# Mutating a minibinder against a K Homology domain-containing protein

The target was the K Homology domain-containing protein of Acrobeloides nanus, or possibly one domain of it.

Target sequence: MEVTESVTVLESDAKQIFRDIRKLKDTFKVKILIQQDPLNPGYSTIKTTGRSENAKEAIAYIDANLPRTMSMDIHPDDIGWIIGRSGDNIRSLQNTYKITARFEQNTLHLRGRPADMNKAKEAVKKRIQDKLFIQQERNESIPTSSSNKNENVENSQKKKKYSQLQKDARVRTKEFKQLKNSINKDY

Starting minibinder: MSEAEEHQAALEQHKRQLRRAIREFERILARGLTAPEHEEEVEGYLGMFEAAADEFGEDPEFRRLLRELQRLVRRLRRPFRRARRARRRQ

Predicted structure:
């Protein structure tokens, strides 16, 4: 006898399940249907249908792997290192681990599946460790002297380039987001 | 609302979403908005509608719309591959 189990989630979180639907169907031997919730805009219901134990196991697995938010406090001196030149490192982190990451003051906020976030958290810790190691090698290896007046001009020009690159990325993302929202507006 | 009415409403909702997805993916193809980050989202929507076919695949209009979406996504795959290669400069 077939039964249906369900969980209601944010629409954006349901989209992360899309990548795994075929695997979930095959693993748990269930049908999967994802519907927008007409009573709660911005939410979707994920339904699994099949033998009772299979439907329950599928829903439990999905619920356990839904995106979560986590936070890490980051020393102010390390924030730029974690972001990287032109945002390269934080974008690489997001793409590699399929999470979103943003800073709010000294706090790095991650959002994604628990396993992905755990890997991203460890990558952030390793990157901080690598900076510390590089600084220790420089301090132990040679006496330091530097002439630094021209660096301030260069840093200002680099900040302008980063700002423009961020604007360009936001424009492309906004265009695709508008197209995506049109697909989901059918309530 | 009865179970049959809920099922029919869900079918009509999915057909509306399919029609919108077809139009939007046609616009993506025509405008060249094939950034590699969007490839997973396009393939994800296809997978979601293909899964819905287990429930709605006997409806002739749903089947027609799904096949049309499948053809569109196949056409998008090559531009997505080209966009990935162009990002690498080689």
């Amino acid at each position: 006898m077939e039964v249906t189990e369900s969980v209601t989630v944010l629409e954006s979180d349901a989209k992360q399940i899309f990548r795994d639907i075929r695997k979930l169907k095959d693993t748990f031997k269930v049908k999967i249907l994802i519907q927008q919730d007409p009573l709660n805009p911005g939410y979707s219901t994920i339904k699994t249908t099949g033998r009772s134990e299979n439907a329950k196991e599928a829903i439990a697995y999905i619920d356990a792997n839904l995106p979560r938010t986590m936070s890490m406090d980051i020393h102010p001196d390390d924030i730029g290192w974690i972001i990287g030149r032109s945002g390269d490192n934080i974008r690489s982190l997001q793409n590699t681990y399929k999470i979103t990451a943003r800073f709010e003051q000294n706090t790095l906020h991650l959002r994604g599946r628990p396993a992905d976030m755990n890997k991203a958290k460890e990558a952030v810790k390793k990157r901080i460790q690598d900076k510390l190691f590089i600084q220790q090698e420089r301090n132990e290896s040679i006496p330091t002297s530097s002439s630094n007046k021209n660096e301030n001009v260069e840093n200002s020009q680099k900040k302008k380039k980063y700002s423009q690159l961020q604007k360009d990325a936001r424009v492309r993302t906004k265009e695709f987001k508008q197209l995506k929202n049109s697909i989901n507006k059918d309530y | 609302m009865s179970e049959a009415e809920e099922h029919q409403a869900a079918l009509e909702q999915h057909k509306r979403q399919l029609r919108r997805a077809i139009r939007e993916f046609e616009r993506i193809l025509a405008r060249g908005l094939t950034a590699p980050e969007h490839e997973e989202e396009v393939e994800g929507y296809l997978g979601m509608f293909e899964a819905a076919a287990d429930e709605f695949g006997e409806d002739p209009e749903f089947r027609r719309l799904l096949r049309e979406l499948q053809r569109l996504v196949r056409r998008l795959r090559r531009p997505f591959r080209r966009a990935r290669r162009a990002r690498r400069r080689q």

All structures and outcomes below were computed, and none was measured experimentally.

## Design 1

With Q13V and R20D, predicted association with the target deteriorated sharply. In binder helix 1, Gln13 had hydrogen-bonded to the target's Gln36 backbone, and Arg20 had formed a salt bridge with target Asp186. Asp20 may have repelled that carboxylate, but no reliable complex emerged to check. The starting sequence remained the parent.

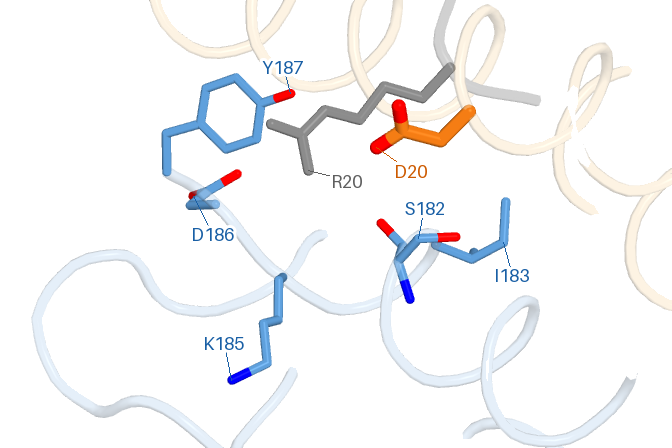
R20D, with the old side chain in gray, the new one in orange, and target residues including Ile183, Lys185 and Asp186 in blue. Throughout, dashed lines are the polar contacts of just the one model drawn; the text follows the consensus of the predictions, so the two can differ.

## Design 2

For A21L, E24F and R27K in helix 1, the computed binding outlook was strongly negative. Phe24 lay against target Phe176, Leu179, Lys180 and Ile183, and Lys27 against Leu179. However, Glu24's hydrogen bond to target Ser182, Ala21's contact with Ile183 and Arg16's salt bridge to Asp186 disappeared. The added hydrophobic bulk apparently could not compensate.

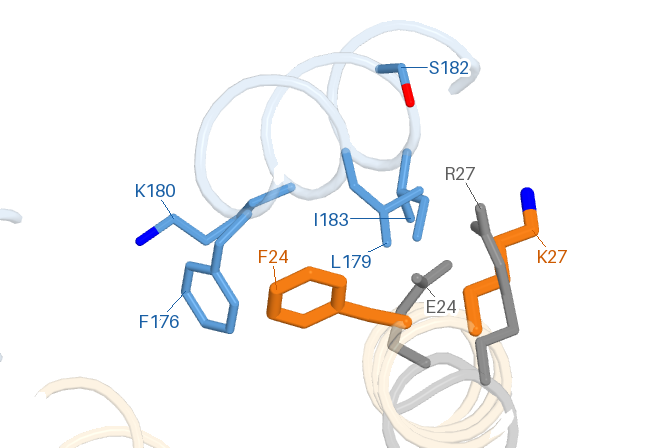
E24F and R27K beside target Phe176, Leu179, Lys180, Ser182 and Ile183.

## Design 3

When it came to H14Q, H38Y and G44E, modelled binding stayed about where it was. Gln14 traded histidine's contacts with target Leu33 and Ile34 for a hydrogen bond to Gln35. In helix 2, Tyr38 bonded to the target's Glu175 backbone, and Glu44 paired with target Arg19. Losing binder Arg16's salt bridge may have offset these gains, and the parent was kept.

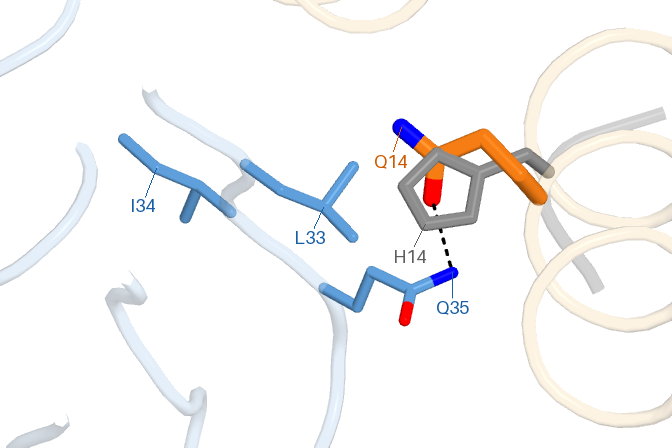
H14Q beside target Leu33, Ile34 and Gln35.

## Design 4

Under A10H, L33N and A52N, interaction was predicted to be heavily disfavoured. Binder Ala10 had only grazed target Gln35, loop residue Leu33 had brushed target Glu175 and Leu179, and Ala52 had skimmed target Ile32 and Leu33. Larger polar groups may have fitted poorly at the alanine sites, but the binder could not be placed reliably.

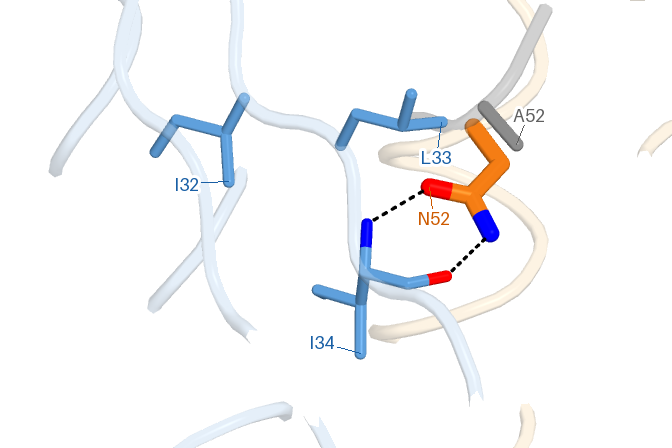
A52N near target Ile32, Leu33 and Ile34.

## Design 5

For the E55F and Q70E variant, predicted affinity improved, and this design became the parent. In helix 2, Glu55's salt bridge to target Lys31 gave way to a phenyl ring lying along strand residues Lys31, Ile32 and Leu33. Position 70 in helix 3 made no lasting contact before or after, so covering that largely nonpolar surface was the likelier cause, though it was not tested alone.

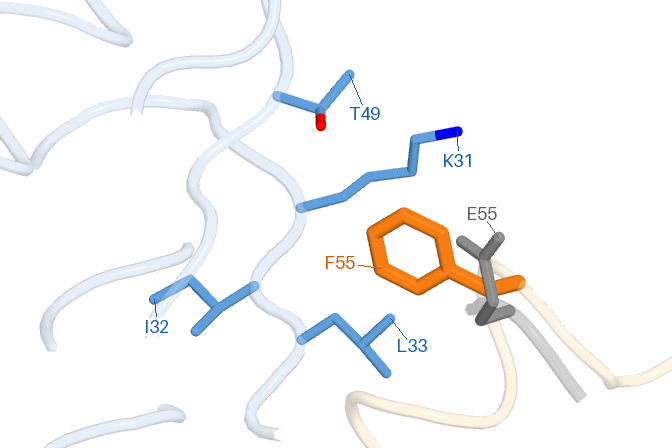
E55F beside target Lys31, Ile32, Leu33 and Thr49.

## Design 6

The D54E and F55Q variant's computed affinity decreased steeply. Glu54 preserved aspartate's salt bridge to target Lys25, but Gln55 retained only Leu33 among the ring's target partners, and the binder shifted. This suggested that a flexible amide covered the strand less well than a flat ring.

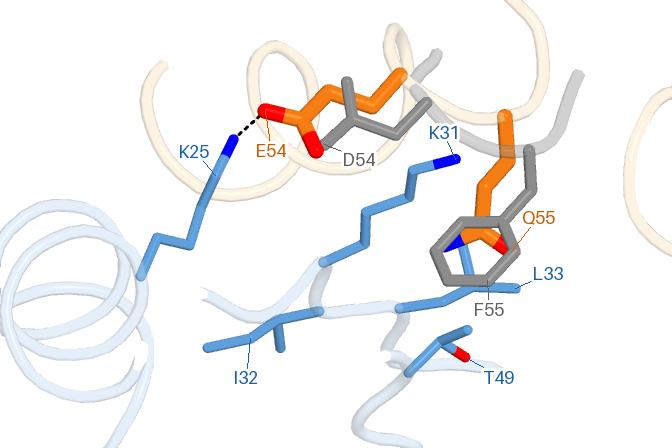
F55Q and D54E with target Lys25, Lys31, Ile32, Leu33 and Thr49.

## Design 7

With E26R and E58D, predicted association seemed to hold. Neither position 26 in helix 1 nor position 58 in a loop engaged the target consistently, which probably explained why even a charge reversal was tolerated. Neither mutation was retained.

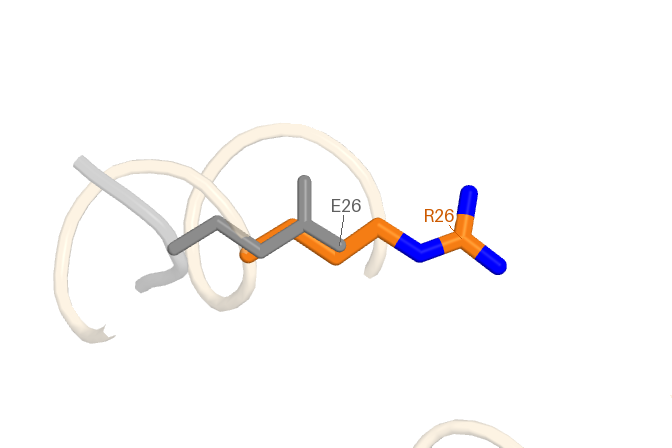
E26R, with no target residue near enough to draw.

## Design 8

For R23E and E50Q, the modelled binding outlook was roughly neutral, leaving the parent unchanged. Position 23 in helix 1 stayed out of the interface. In helix 2, Gln50 gave up glutamate's salt bridge to target Arg22, suggesting that this pair contributed little.

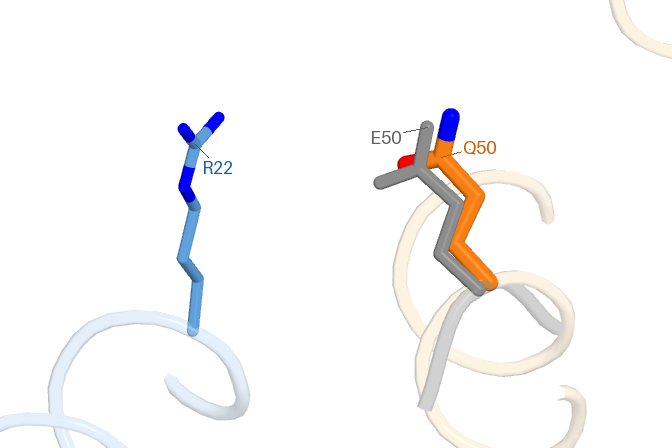
E50Q near target Arg22.

## Design 9

As for E37D, E43V and A52K in helix 2, predicted binding got much worse. Glu37 had hydrogen-bonded to target Asn95, while Glu43 had only brushed target Arg22. Shortening residue 37 could have broken its bond, and Lys52 could have crowded a charge against the target's nonpolar Ile32 and Leu33. Without a trustworthy complex, both remained conjectures.

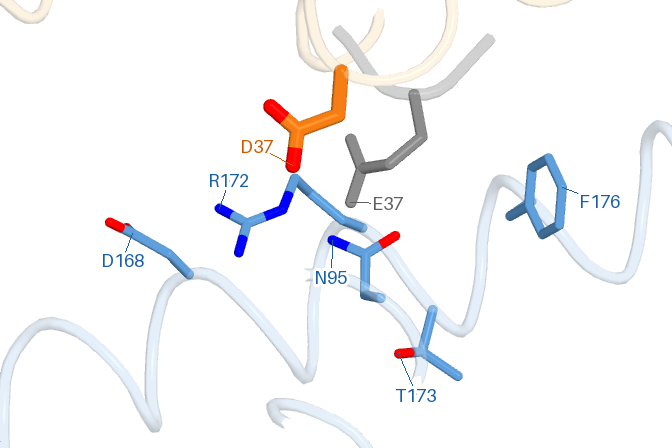
E37D laid onto the parent's pose, near target Asn95, Arg172 and Phe176.

## Design 10

Under I28L and H38L, computed interaction was essentially unaffected. Although both positions had touched target Phe176 in the starting design, neither had a stable contact in this parent. Leu28 gained none, while Leu38 reached target Glu175 and Phe176 without evident benefit. The parent was kept.

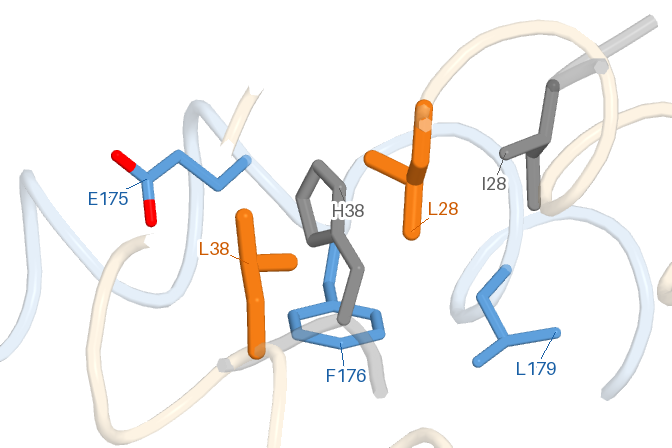
H38L and I28L with target Glu175, Phe176 and Leu179.

## Design 11

For the H14M, Y45W and M48S variant, predicted affinity declined greatly. Met14 lost histidine's hydrogen bond to the target's Ile34 backbone. In helix 2, Met48 had nestled among target Phe18, Ile21 and Ile34, whereas the small, polar Ser48 reached only Phe18. Trp45 spread beyond target Phe18 to Lys15, Ile183 and Asn184, apparently without making up the difference.

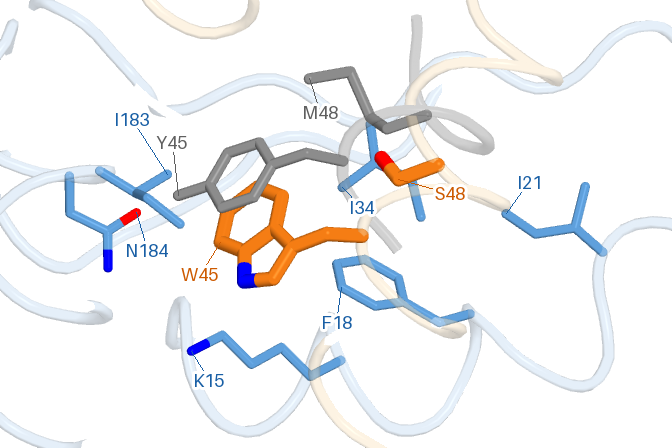
Y45W and M48S among target residues including Lys15, Phe18, Ile21 and Ile34.

## Design 12

The H14L, E41Y and Y45L variant's modelled affinity fell sharply, and no dependable binding arrangement was found. Leucine's side chain could not reproduce His14's hydrogen bond to target Ile34 or Tyr45's aromatic contact with target Phe18, and either loss may have mattered. Binder Glu41 had no persistent contact to lose.

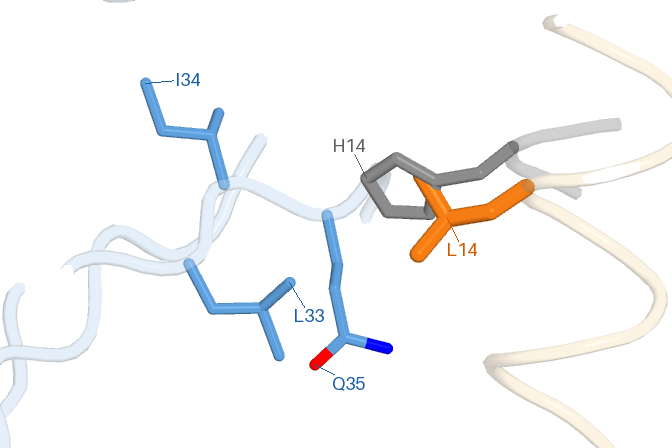
H14L beside target Leu33, Ile34 and Gln35.

## Design 13

With H14Q, A35D and F55Y, predicted association improved, making this design the parent. Tyr55 kept the ring's contacts and added hydrogen bonds to target Thr49 and the Lys31 backbone. Gln14 bonded to target Gln35 in place of Ile34, while loop residue Asp35 found no regular partner. The binder shifted, pairing its Gln17 with target Gln36 and its Glu41 with target Lys15. Tyrosine's hydroxyl plausibly helped, but no mutation was isolated.

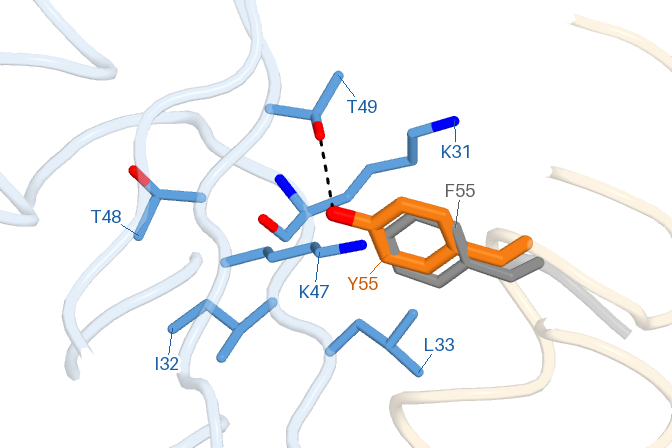
F55Y with target Lys31 to Leu33 and Lys47 to Thr49.

## Design 14

For Q14I, E50D and A51Y, the computed binding outlook was decidedly negative, with no credible placement of the binder. Isoleucine lacked the amide that had bonded to target Gln35. Ala51 had sat close to target Ile21, Lys25 and Ile32, perhaps leaving too little room for tyrosine. Glu50 had only grazed target Arg22.

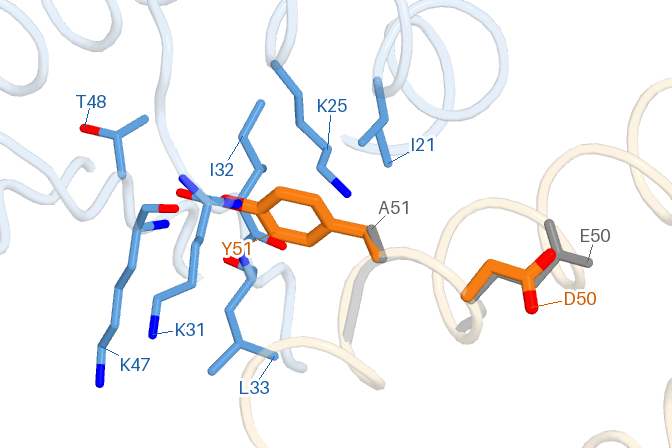
A51Y and E50D laid onto the parent's pose, near target Ile21, Lys25 and Ile32.

## Design 15

When it came to Q13T and F56R, modelled binding got far worse. The shorter Thr13 lost the hydrogen bond to the target's Gln36 backbone. Arg56 exchanged phenylalanine's nonpolar contact with target Leu33 for a bond to Gln35. Binder Ala10 and Gln14 lost their own bonds to Gln35, possibly because arginine competed for it.

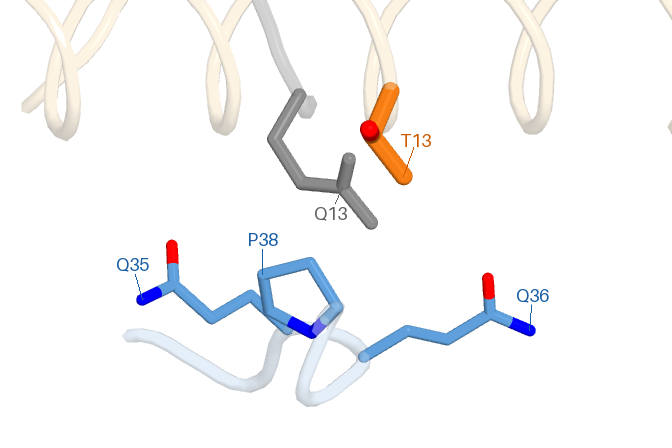
Q13T beside target Gln35, Gln36 and Pro38.

## Design 16

Under M48I and Y55L, interaction was predicted to be strongly disfavoured. Branched Ile48 kept target Ile34 but lost Phe18 and Ile21. Leu55 still touched target Lys31 and Leu33 but lost Ile32, Thr49 and tyrosine's hydrogen bonds. Reach and shape seemed to matter beyond hydrophobicity alone.

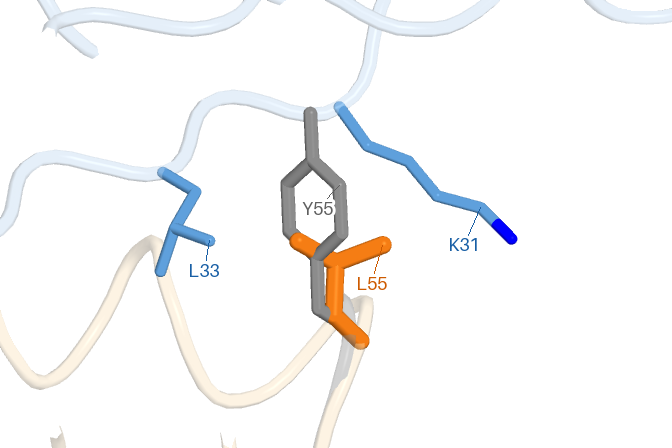
Y55L beside target Lys31 and Leu33, with the parent laid onto the new pose.

## What the predictions favoured

Design 13 was best overall, with predicted binding far better than at the start. It carried H14Q, A35D, E55Y (by way of phenylalanine) and Q70E.

Final sequence: MSEAEEHQAALEQQKRQLRRAIREFERILARGLTDPEHEEEVEGYLGMFEAAADYFGEDPEFRRLLRELERLVRRLRRPFRRARRARRRQ

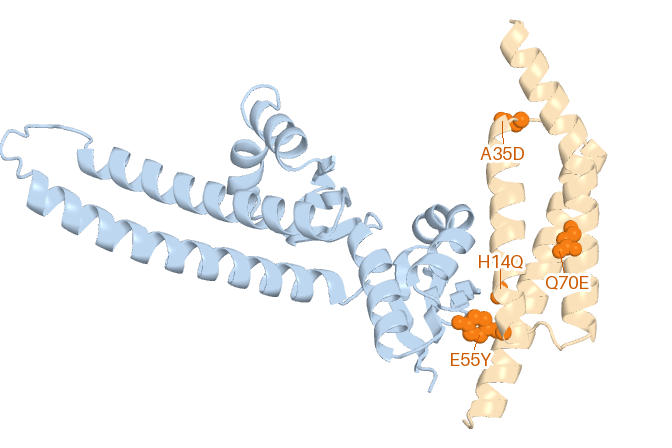
The final complex, with the target pale blue, the binder pale orange and side chains differing from the start as orange spheres.

The predictions favoured a helix 2 that covered the target's nonpolar surface. An aromatic ring at binder position 55 featured in both improvements, with tyrosine also bonding to target Lys31 and Thr49. Alongside it, Phe56 covered target Leu33, Tyr45 met Phe18, and the long, flexible Met48 spanned Phe18, Ile21 and Ile34. Acidic binder residues 40, 41 and 54 complemented target Arg19, Lys15 and Lys25.

On helix 1, the models preferred hydrogen-bonding side chains, with Gln13, Gln14, Gln17 and Arg20 engaging target Gln35 or Gln36. They argued against aliphatic residues at binder position 14, shorter ones at 13 or 48, bulk at 51 or 52, and removing the rings at 45, 55 or 56. Because mutations always came in groups, each of these preferences remained an inference.